The target was a response regulatory domain-containing protein.

Target sequence: MERYNILMVDDEPNVISSLKRIFMDEPYDIYEANSASEGLEMFKNHPIHVVISDERMPEVSGSEFLAMVRDKYPRTIRILLTGYASIEAAMKAINKGEIFRFFTKPWDETEIREAVRAAIVRYNIDSN

Starting minibinder sequence: MSVEEKIEIKKKKMEEVLKKVEEVVKSNLSNDEKLEKLKNLLYELNAIIMEVMLEIPKEEGKKLKQELYKAYMEVYEIYKKIKNQ

Predicted starting complex, target first:
């Protein structure tokens, strides 16, 4: 069956570990990055279908990182994880068509799983 | 507007999308036209999911979001069947 490449970008390893457990039984290859710059390097070496980025990261925020992804890798489906203080930025990104889905911490594991499945659907229907 | 009224509005929007899916499937449109219309209906379902997340408190919206994700995946199964014909 088809496997999909998911990139997770967060500077907190415990968040990445929690997300990986959610996807354990899904047909996904999981790539990890701890910063926006490391995340952009992953795109150079791997065909990323879905990226999940935390909003709060040093130097380059998740929303800034996802805007860079939109510009360079427009087919990649973008998901933002955000705290309540950043909801306004997520709403602006949603309204401009910059992100597919956002979540506030703490997230519901079932909803994250379903959202990534929906992101894969979106990637596929946009391809053909 | 009450939370219950917001939920009812979003349920009606979902039901309208699903009625359009049935109309597309039963239509005499070409497969390519059916796929294009189903793609746009999947976009509409995603937009409704986002509206629920923005407008309805997390716990009160949980059941409706589950229904919307189920509908989304069911419409995609229809899309795949037509694409593979």
């Amino acid at each position: 069956m088809e496997r999909y490449n998911i990139l997770m970008v967060d500077d907190e390893p415990n968040v990445i570990s929690s997300l990986k457990r959610i996807f354990m039984d899904e047909p996904y290859d999981i790539y990890e990055a701890n910063s926006a710059s490391e995340g952009l390097e992953m795109f150079k070496n791997h065909p990323i279908h879905v990226v999940i980025s935390d909003e709060r990261m040093p130097e380059v925020s998740g929303s800034e990182f996802l805007a860079m992804v939109r510009d360079k890798y427009p087919r990649t489906i973008r998901i933002l994880l955000t705290g309540y203080a950043s909801i306004e930025a997520a709403m602006k990104a949603i309204n401009k068509g910059e992100i597919f889905r956002f979540f506030t911490k703490p997230w519901d594991e079932t909803e994250i799983r379903e959202a990534v499945r929906a992101a894969i659907v979106r990637y596929n229907i946009d391809s053909n | 507007m009450s939370v219950e009224e917001k939920i009812e509005i979003k349920k009606k929007k979902m039901e309208e999308v699903l009625k359009k899916v049935e109309e597309v499937v039963k239509s005499n449109l070409s497969n390519d036209e059916k796929l294009e219309k189903l793609k746009n209906l999947l976009y509409e379902l995603n937009a409704i999911i986002m509206e629920v997340m923005l407008e309805i408190p997390k716990e009160e919206g949980k059941k409706l979001k589950q229904e919307l994700y189920k509908a989304y995946m069911e419409v995609y199964e229809i899309y795949k069947k037509i694409k593979n014909q």

All structures and binding outcomes here were computer predictions, not measurements.

## Variant 1: L42M+L54I

Relative to the starting binder, L42M+L54I strengthened the predicted interaction. On binder helix 2, M42 kept the leucine's contact with target I125, while position 54 stayed against target M91 and traded F102 for I87. The new hydrophobic shapes may have fitted better, though neither mutation was tested alone. This became the baseline.

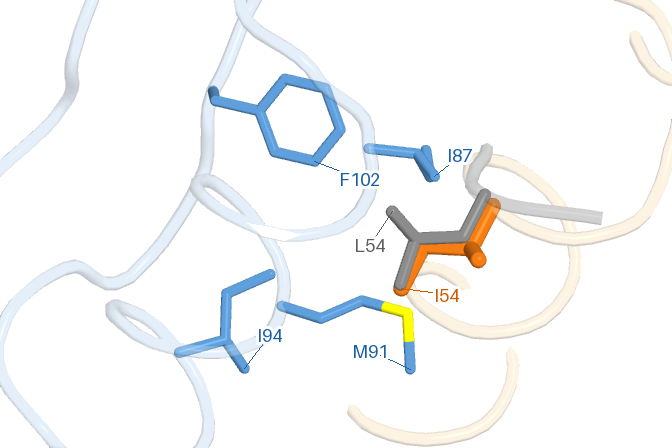
L54I, with the old side chain gray, the new one orange, and target I87, M91, I94 and F102 blue. Here and below, any dashes link polar atoms that lie close in one sampled model; the text counts only contacts that most of the models share.

## Variant 2: I54W

With I54W, expected affinity fell. Tryptophan touched target I87 and M91 as isoleucine had, but binder M53 lost target F103, suggesting that the bulky ring disturbed neighboring packing. I54 stayed.

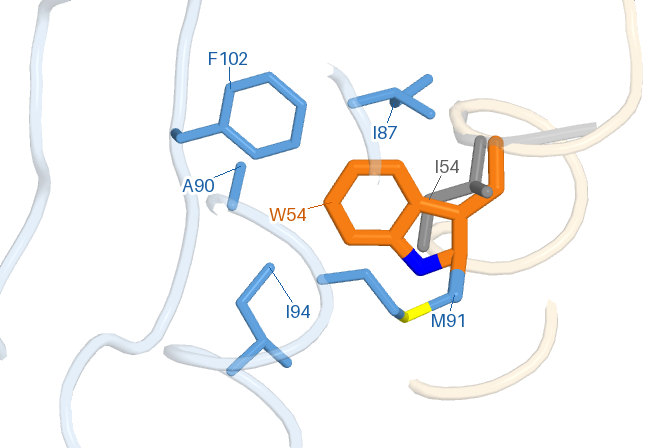
I54W among target I87, A90, M91, I94 and F102.

## Variant 3: K65E

K65E sharply reduced modelled target engagement. The lysine on binder helix 3 had formed a salt bridge with target E111. Glutamate put two negative charges together, and a new bridge from binder K58 to target E111 apparently could not compensate. K65 was retained.

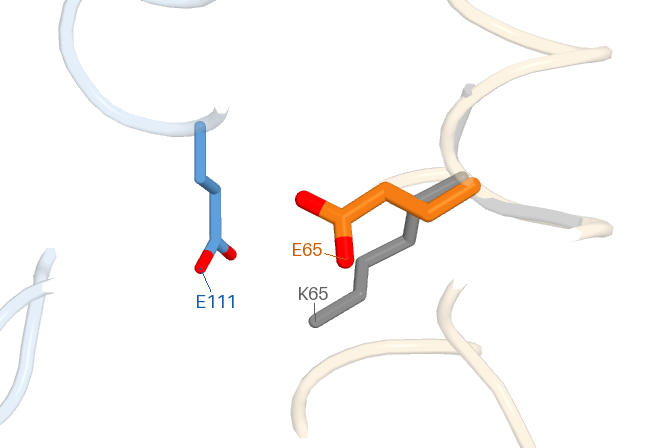
K65E beside target E111.

## Variant 4: K39Y

The K39Y variant was predicted to associate far less readily than the baseline. On binder helix 2, Y39 kept contact with target I125 and hydrogen-bonded to D126. However, binder Y43 lost both of those partners, and binder K83 lost its hydrogen bond to target N128. The new ring may have displaced Y43. K39 stayed.

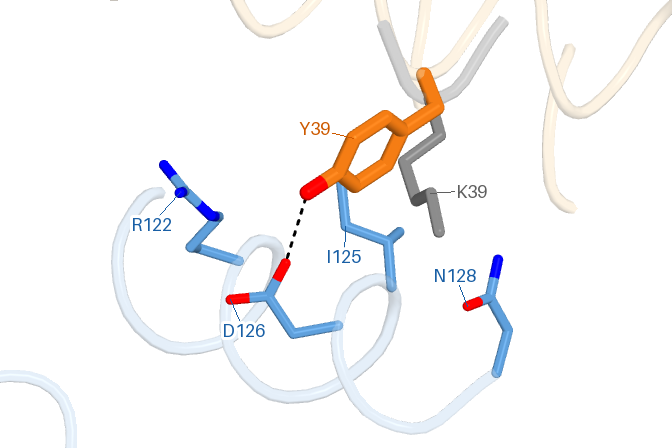
K39Y near target R122, I125, D126 and N128.

## Variant 5: M50Y+Y69M

Against the baseline, M50Y+Y69M made the computed interaction much weaker. Binder Y50 gained hydrogen bonds to the target backbone at I99, F100 and R101, but lost methionine's contact with F102. Binder M69 lacked tyrosine's hydrogen bond to target R101 and its contact with A115. Binder M53 and K65 also lost packing. Either mutation could have been responsible, and both were dropped.

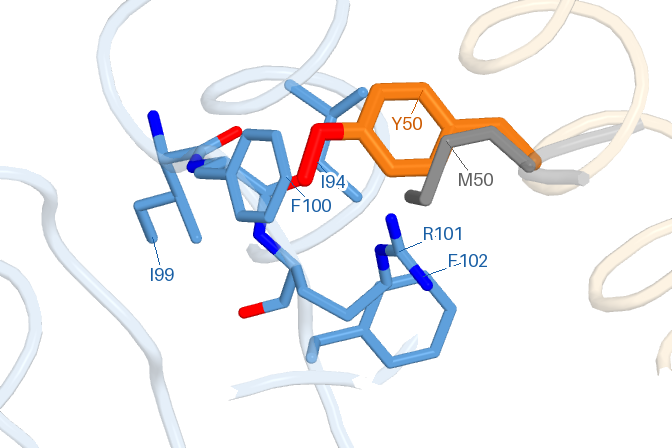
M50Y with target I94, I99, F100, R101 and F102.

## Variant 6: Y43H+Y69F+Y76V+K83R

With Y43H+Y69F+Y76V+K83R, predicted affinity dropped steeply. The binder shifted, and its position 43 left target R122, I125 and D126 for I94 and N95. Binder F69 only grazed target A118, V76 lost the hydrogen bond to target N124, and R83 touched target N128 without bonding. Removing three hydrogen-bonding tyrosines plausibly loosened the original placement. The baseline stood.

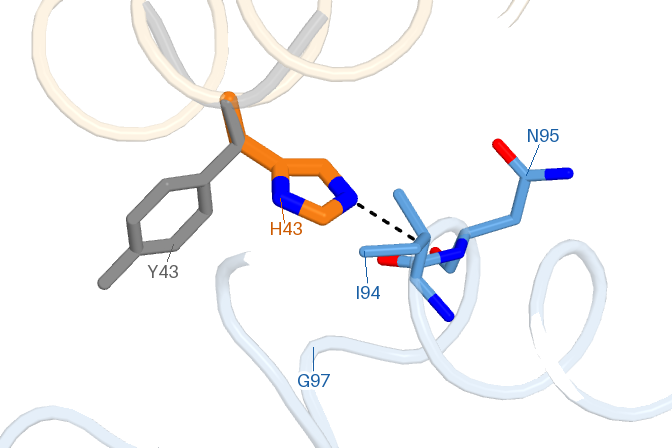
Y43H near target I94, N95 and G97, with the old binder superimposed on the new pose.

## Variant 7: M73F

M73F improved modelled engagement. On binder helix 3, methionine had touched only target V121, whereas phenylalanine also reached R117 and A118. The broad ring probably covered more of this target helix's nonpolar surface, including the arginine's hydrocarbon stem. F73 entered the baseline.

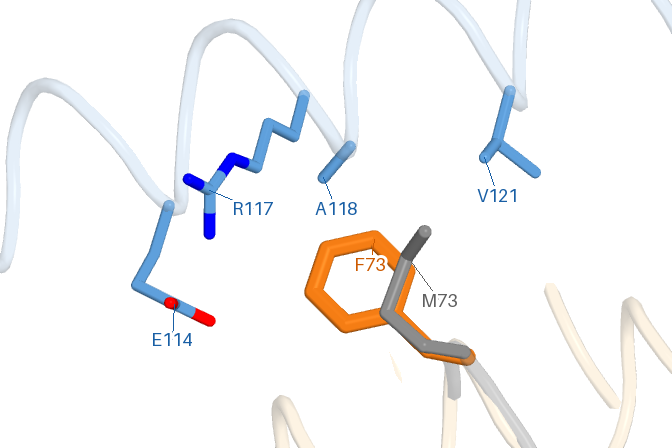
M73F facing target E114, R117, A118 and V121.

## Variant 8: K58R

The K58R variant was expected to associate about as readily as the baseline. Arginine preserved lysine's hydrogen bond to the backbone of target P106 and added bonds to T104. Such bonds compete with water, which may explain the lack of benefit. K58 was kept.

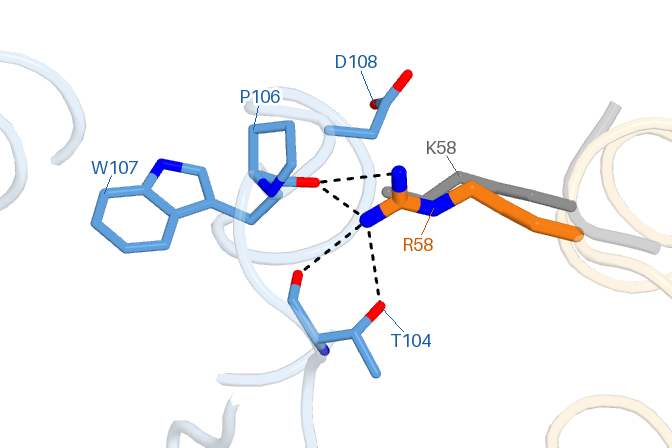
K58R beside target T104, P106, W107 and D108.

## Variant 9: Y69F+Y76L

Compared with the baseline, Y69F+Y76L greatly weakened the predicted interaction. These helix 3 mutations removed the binder tyrosines that had hydrogen-bonded to target R101 and N124. Those bonds may have mattered, but the binder could not be placed reliably enough to read new contacts. Both tyrosines stayed.

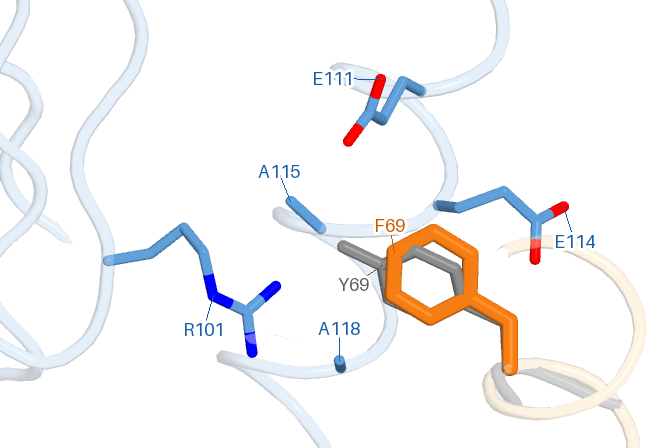
Y69F overlaid on the earlier pose, with target R101, E111, E114, A115 and A118.

## Variant 10: Y69L+F73V

With Y69L+F73V, expected affinity decreased sharply. The two binder rings had covered target E114, A115, R117, A118 and V121, with Y69 also bonding to target R101. Smaller aliphatic side chains presumably covered less, although the new pose was too uncertain to confirm this. Neither was adopted.

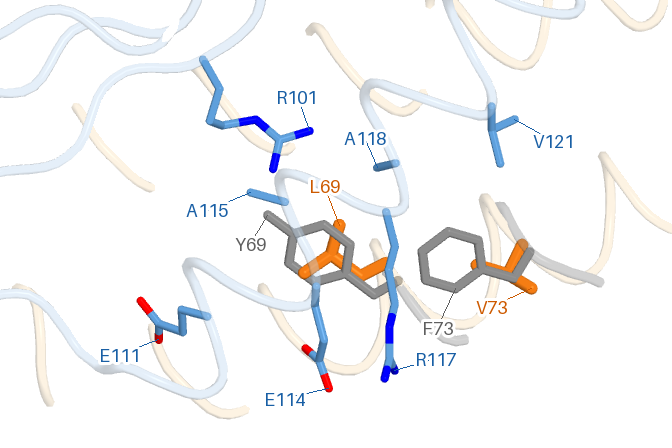
Y69L+F73V with target R101, E111, E114, A115, R117, A118 and V121.

## Variant 11: K39H+M42A+M53A+I54W

K39H+M42A+M53A+I54W left computed engagement far below the baseline, and no dependable pose emerged. The alanines shortened binder side chains that had met target I125, R101 and F103, while I54W had already been unfavorable alone. The individual costs could not be separated, and all four were discarded.

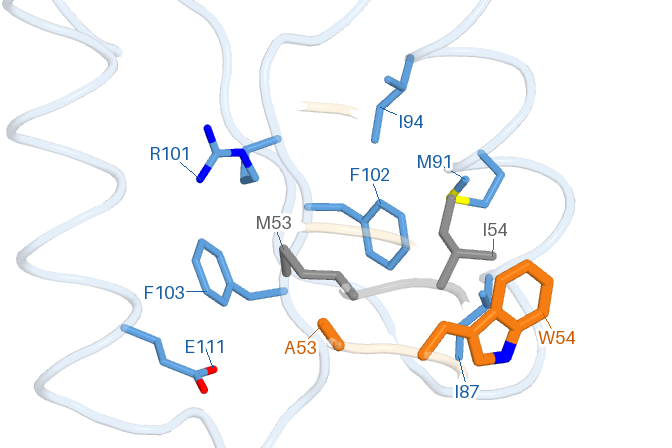
M53A+I54W with target I87, M91, I94, R101, F102, F103 and E111.

## Variant 12: D32S+M53H+Y72L+E74K

The D32S+M53H+Y72L+E74K variant was predicted to associate more readily than the baseline. Binder M53 had rested against target R101 and F103. Histidine instead lay against target F102 and F103 and hydrogen-bonded to E111 and the F102 backbone, so a polar ring seemed to suit this mixed surface.

Binder L72 still touched target A118, but lost tyrosine's backbone bond there and its contact with V121. Binder Y76 gained packing against target N124. Binder positions 32 and 74 made no lasting target contact before or after. No single mutation could be credited, and all four joined the baseline.

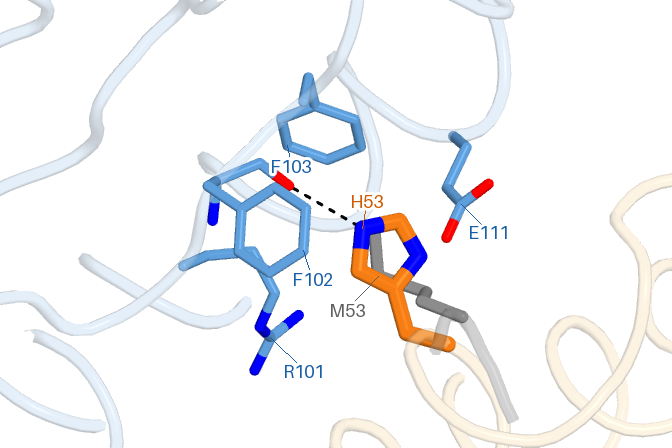
M53H among target R101, F102, F103 and E111.

## Variant 13: V3A

V3A made the modelled interaction neither stronger nor weaker. Neither side chain at this site on binder helix 1 consistently touched the target. Elsewhere, binder K83 gained a hydrogen bond to target N128 without evident benefit. V3 remained.

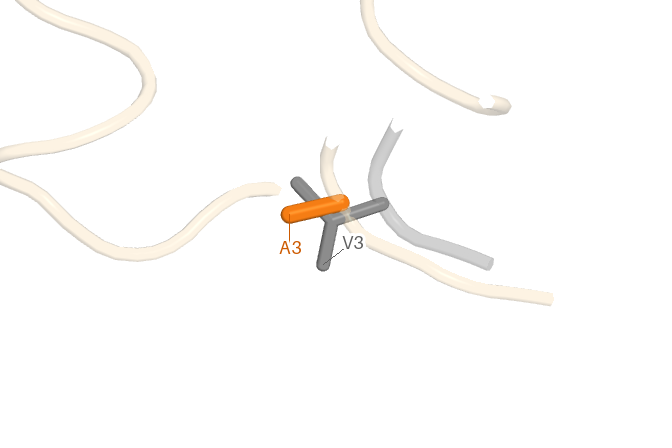
V3A, with no target residue near enough to draw.

## Variant 14: K39F

With K39F, predicted affinity fell far below the baseline. Lysine had lain against target I125, but the variant's placement was too uncertain for contacts to explain the loss. Together with K39Y, this suggested that aromatic rings fitted poorly here. K39 was retained.

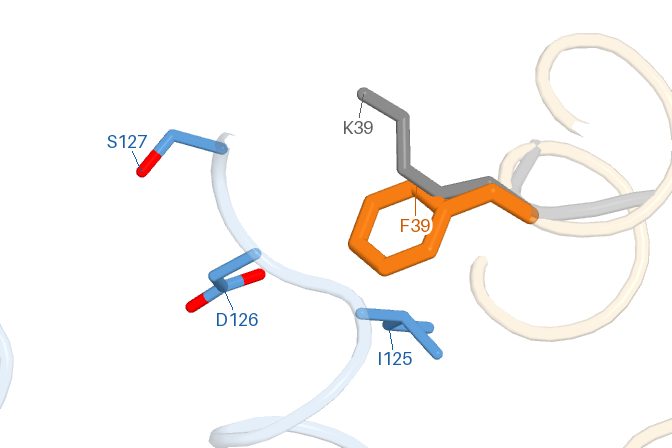
K39F overlaid on the earlier pose, beside target I125, D126 and S127.

## Variant 15: H53E+F73M

H53E+F73M reduced computed engagement. Binder E53 lost histidine's hydrogen bonds and brought a like charge close to target E111. Binder M73 touched only target V121, where phenylalanine had also covered E114, R117 and A118. Both changes plausibly contributed, and neither was kept.

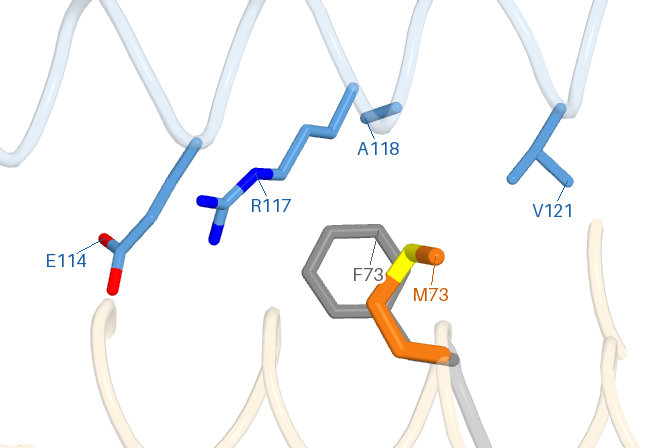
F73M facing target E114, R117, A118 and V121.

## Variant 16: K62R+F73Y+Y76I+K83N

The K62R+F73Y+Y76I+K83N variant was expected to associate far less readily. In the baseline, binder K62 had formed a salt bridge with target D108, binder F73 and Y76 had lined the target helix from E114 to I125, and binder K83 had no steady partner. Without a reliable new pose, the cause remained unresolved. The baseline was unchanged.

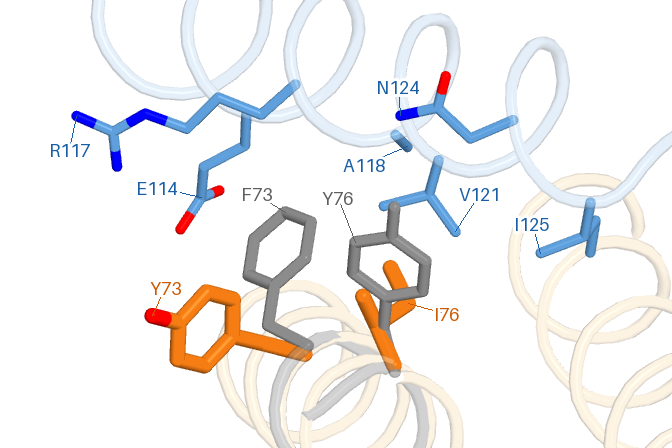
F73Y+Y76I overlaid on the earlier pose, with target E114, R117, A118, V121, N124 and I125.

## Final design

The best design carried D32S+L42M+M53H+L54I+Y72L+M73F+E74K. It had a confidently modelled interface and was predicted to bind far better than the start.

Final sequence: MSVEEKIEIKKKKMEEVLKKVEEVVKSNLSNSEKLEKLKNLMYELNAIIMEVHIEIPKEEGKKLKQELYKALFKVYEIYKKIKNQ

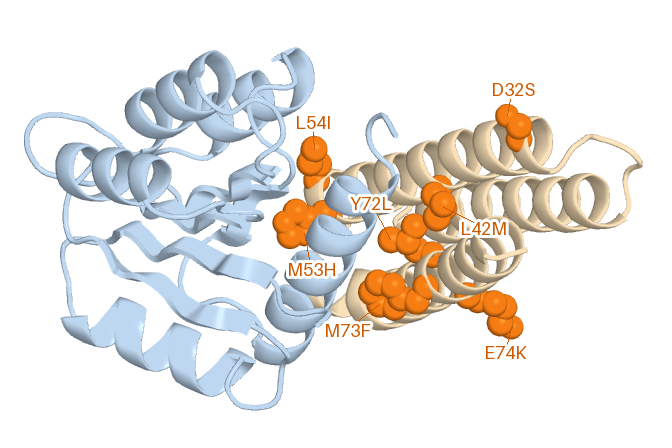
The final complex, with the target pale blue, the binder pale orange and mutated side chains as orange spheres.

## What the predictions favored

Binder helices 2 and 3 carried the interface. Along the target helix from E114 to I125, the predictions favored aromatic binder residues: F73 for broad packing, and Y43, Y69 and Y76 for packing plus hydrogen bonds to target D126, R101 and N124, respectively. These tyrosines were only replaced alongside other mutations, so their individual importance remained an inference. Leucine was accommodated at binder position 72.

Elsewhere, the favored binder had M42 against target I125, a medium-sized hydrophobic I54 against target M91 and F102, and a hydrogen-bonding H53 by target F102 and E111. Binder K62 and K65 supplied positive charge opposite target D108 and E111.

The predictions argued against acidic residues near target E111, aromatic rings at binder position 39, tryptophan at 54, and combinations that removed the tyrosines at 43, 69 or 76. They favored preserving the existing contacts over simply adding hydrogen bonds.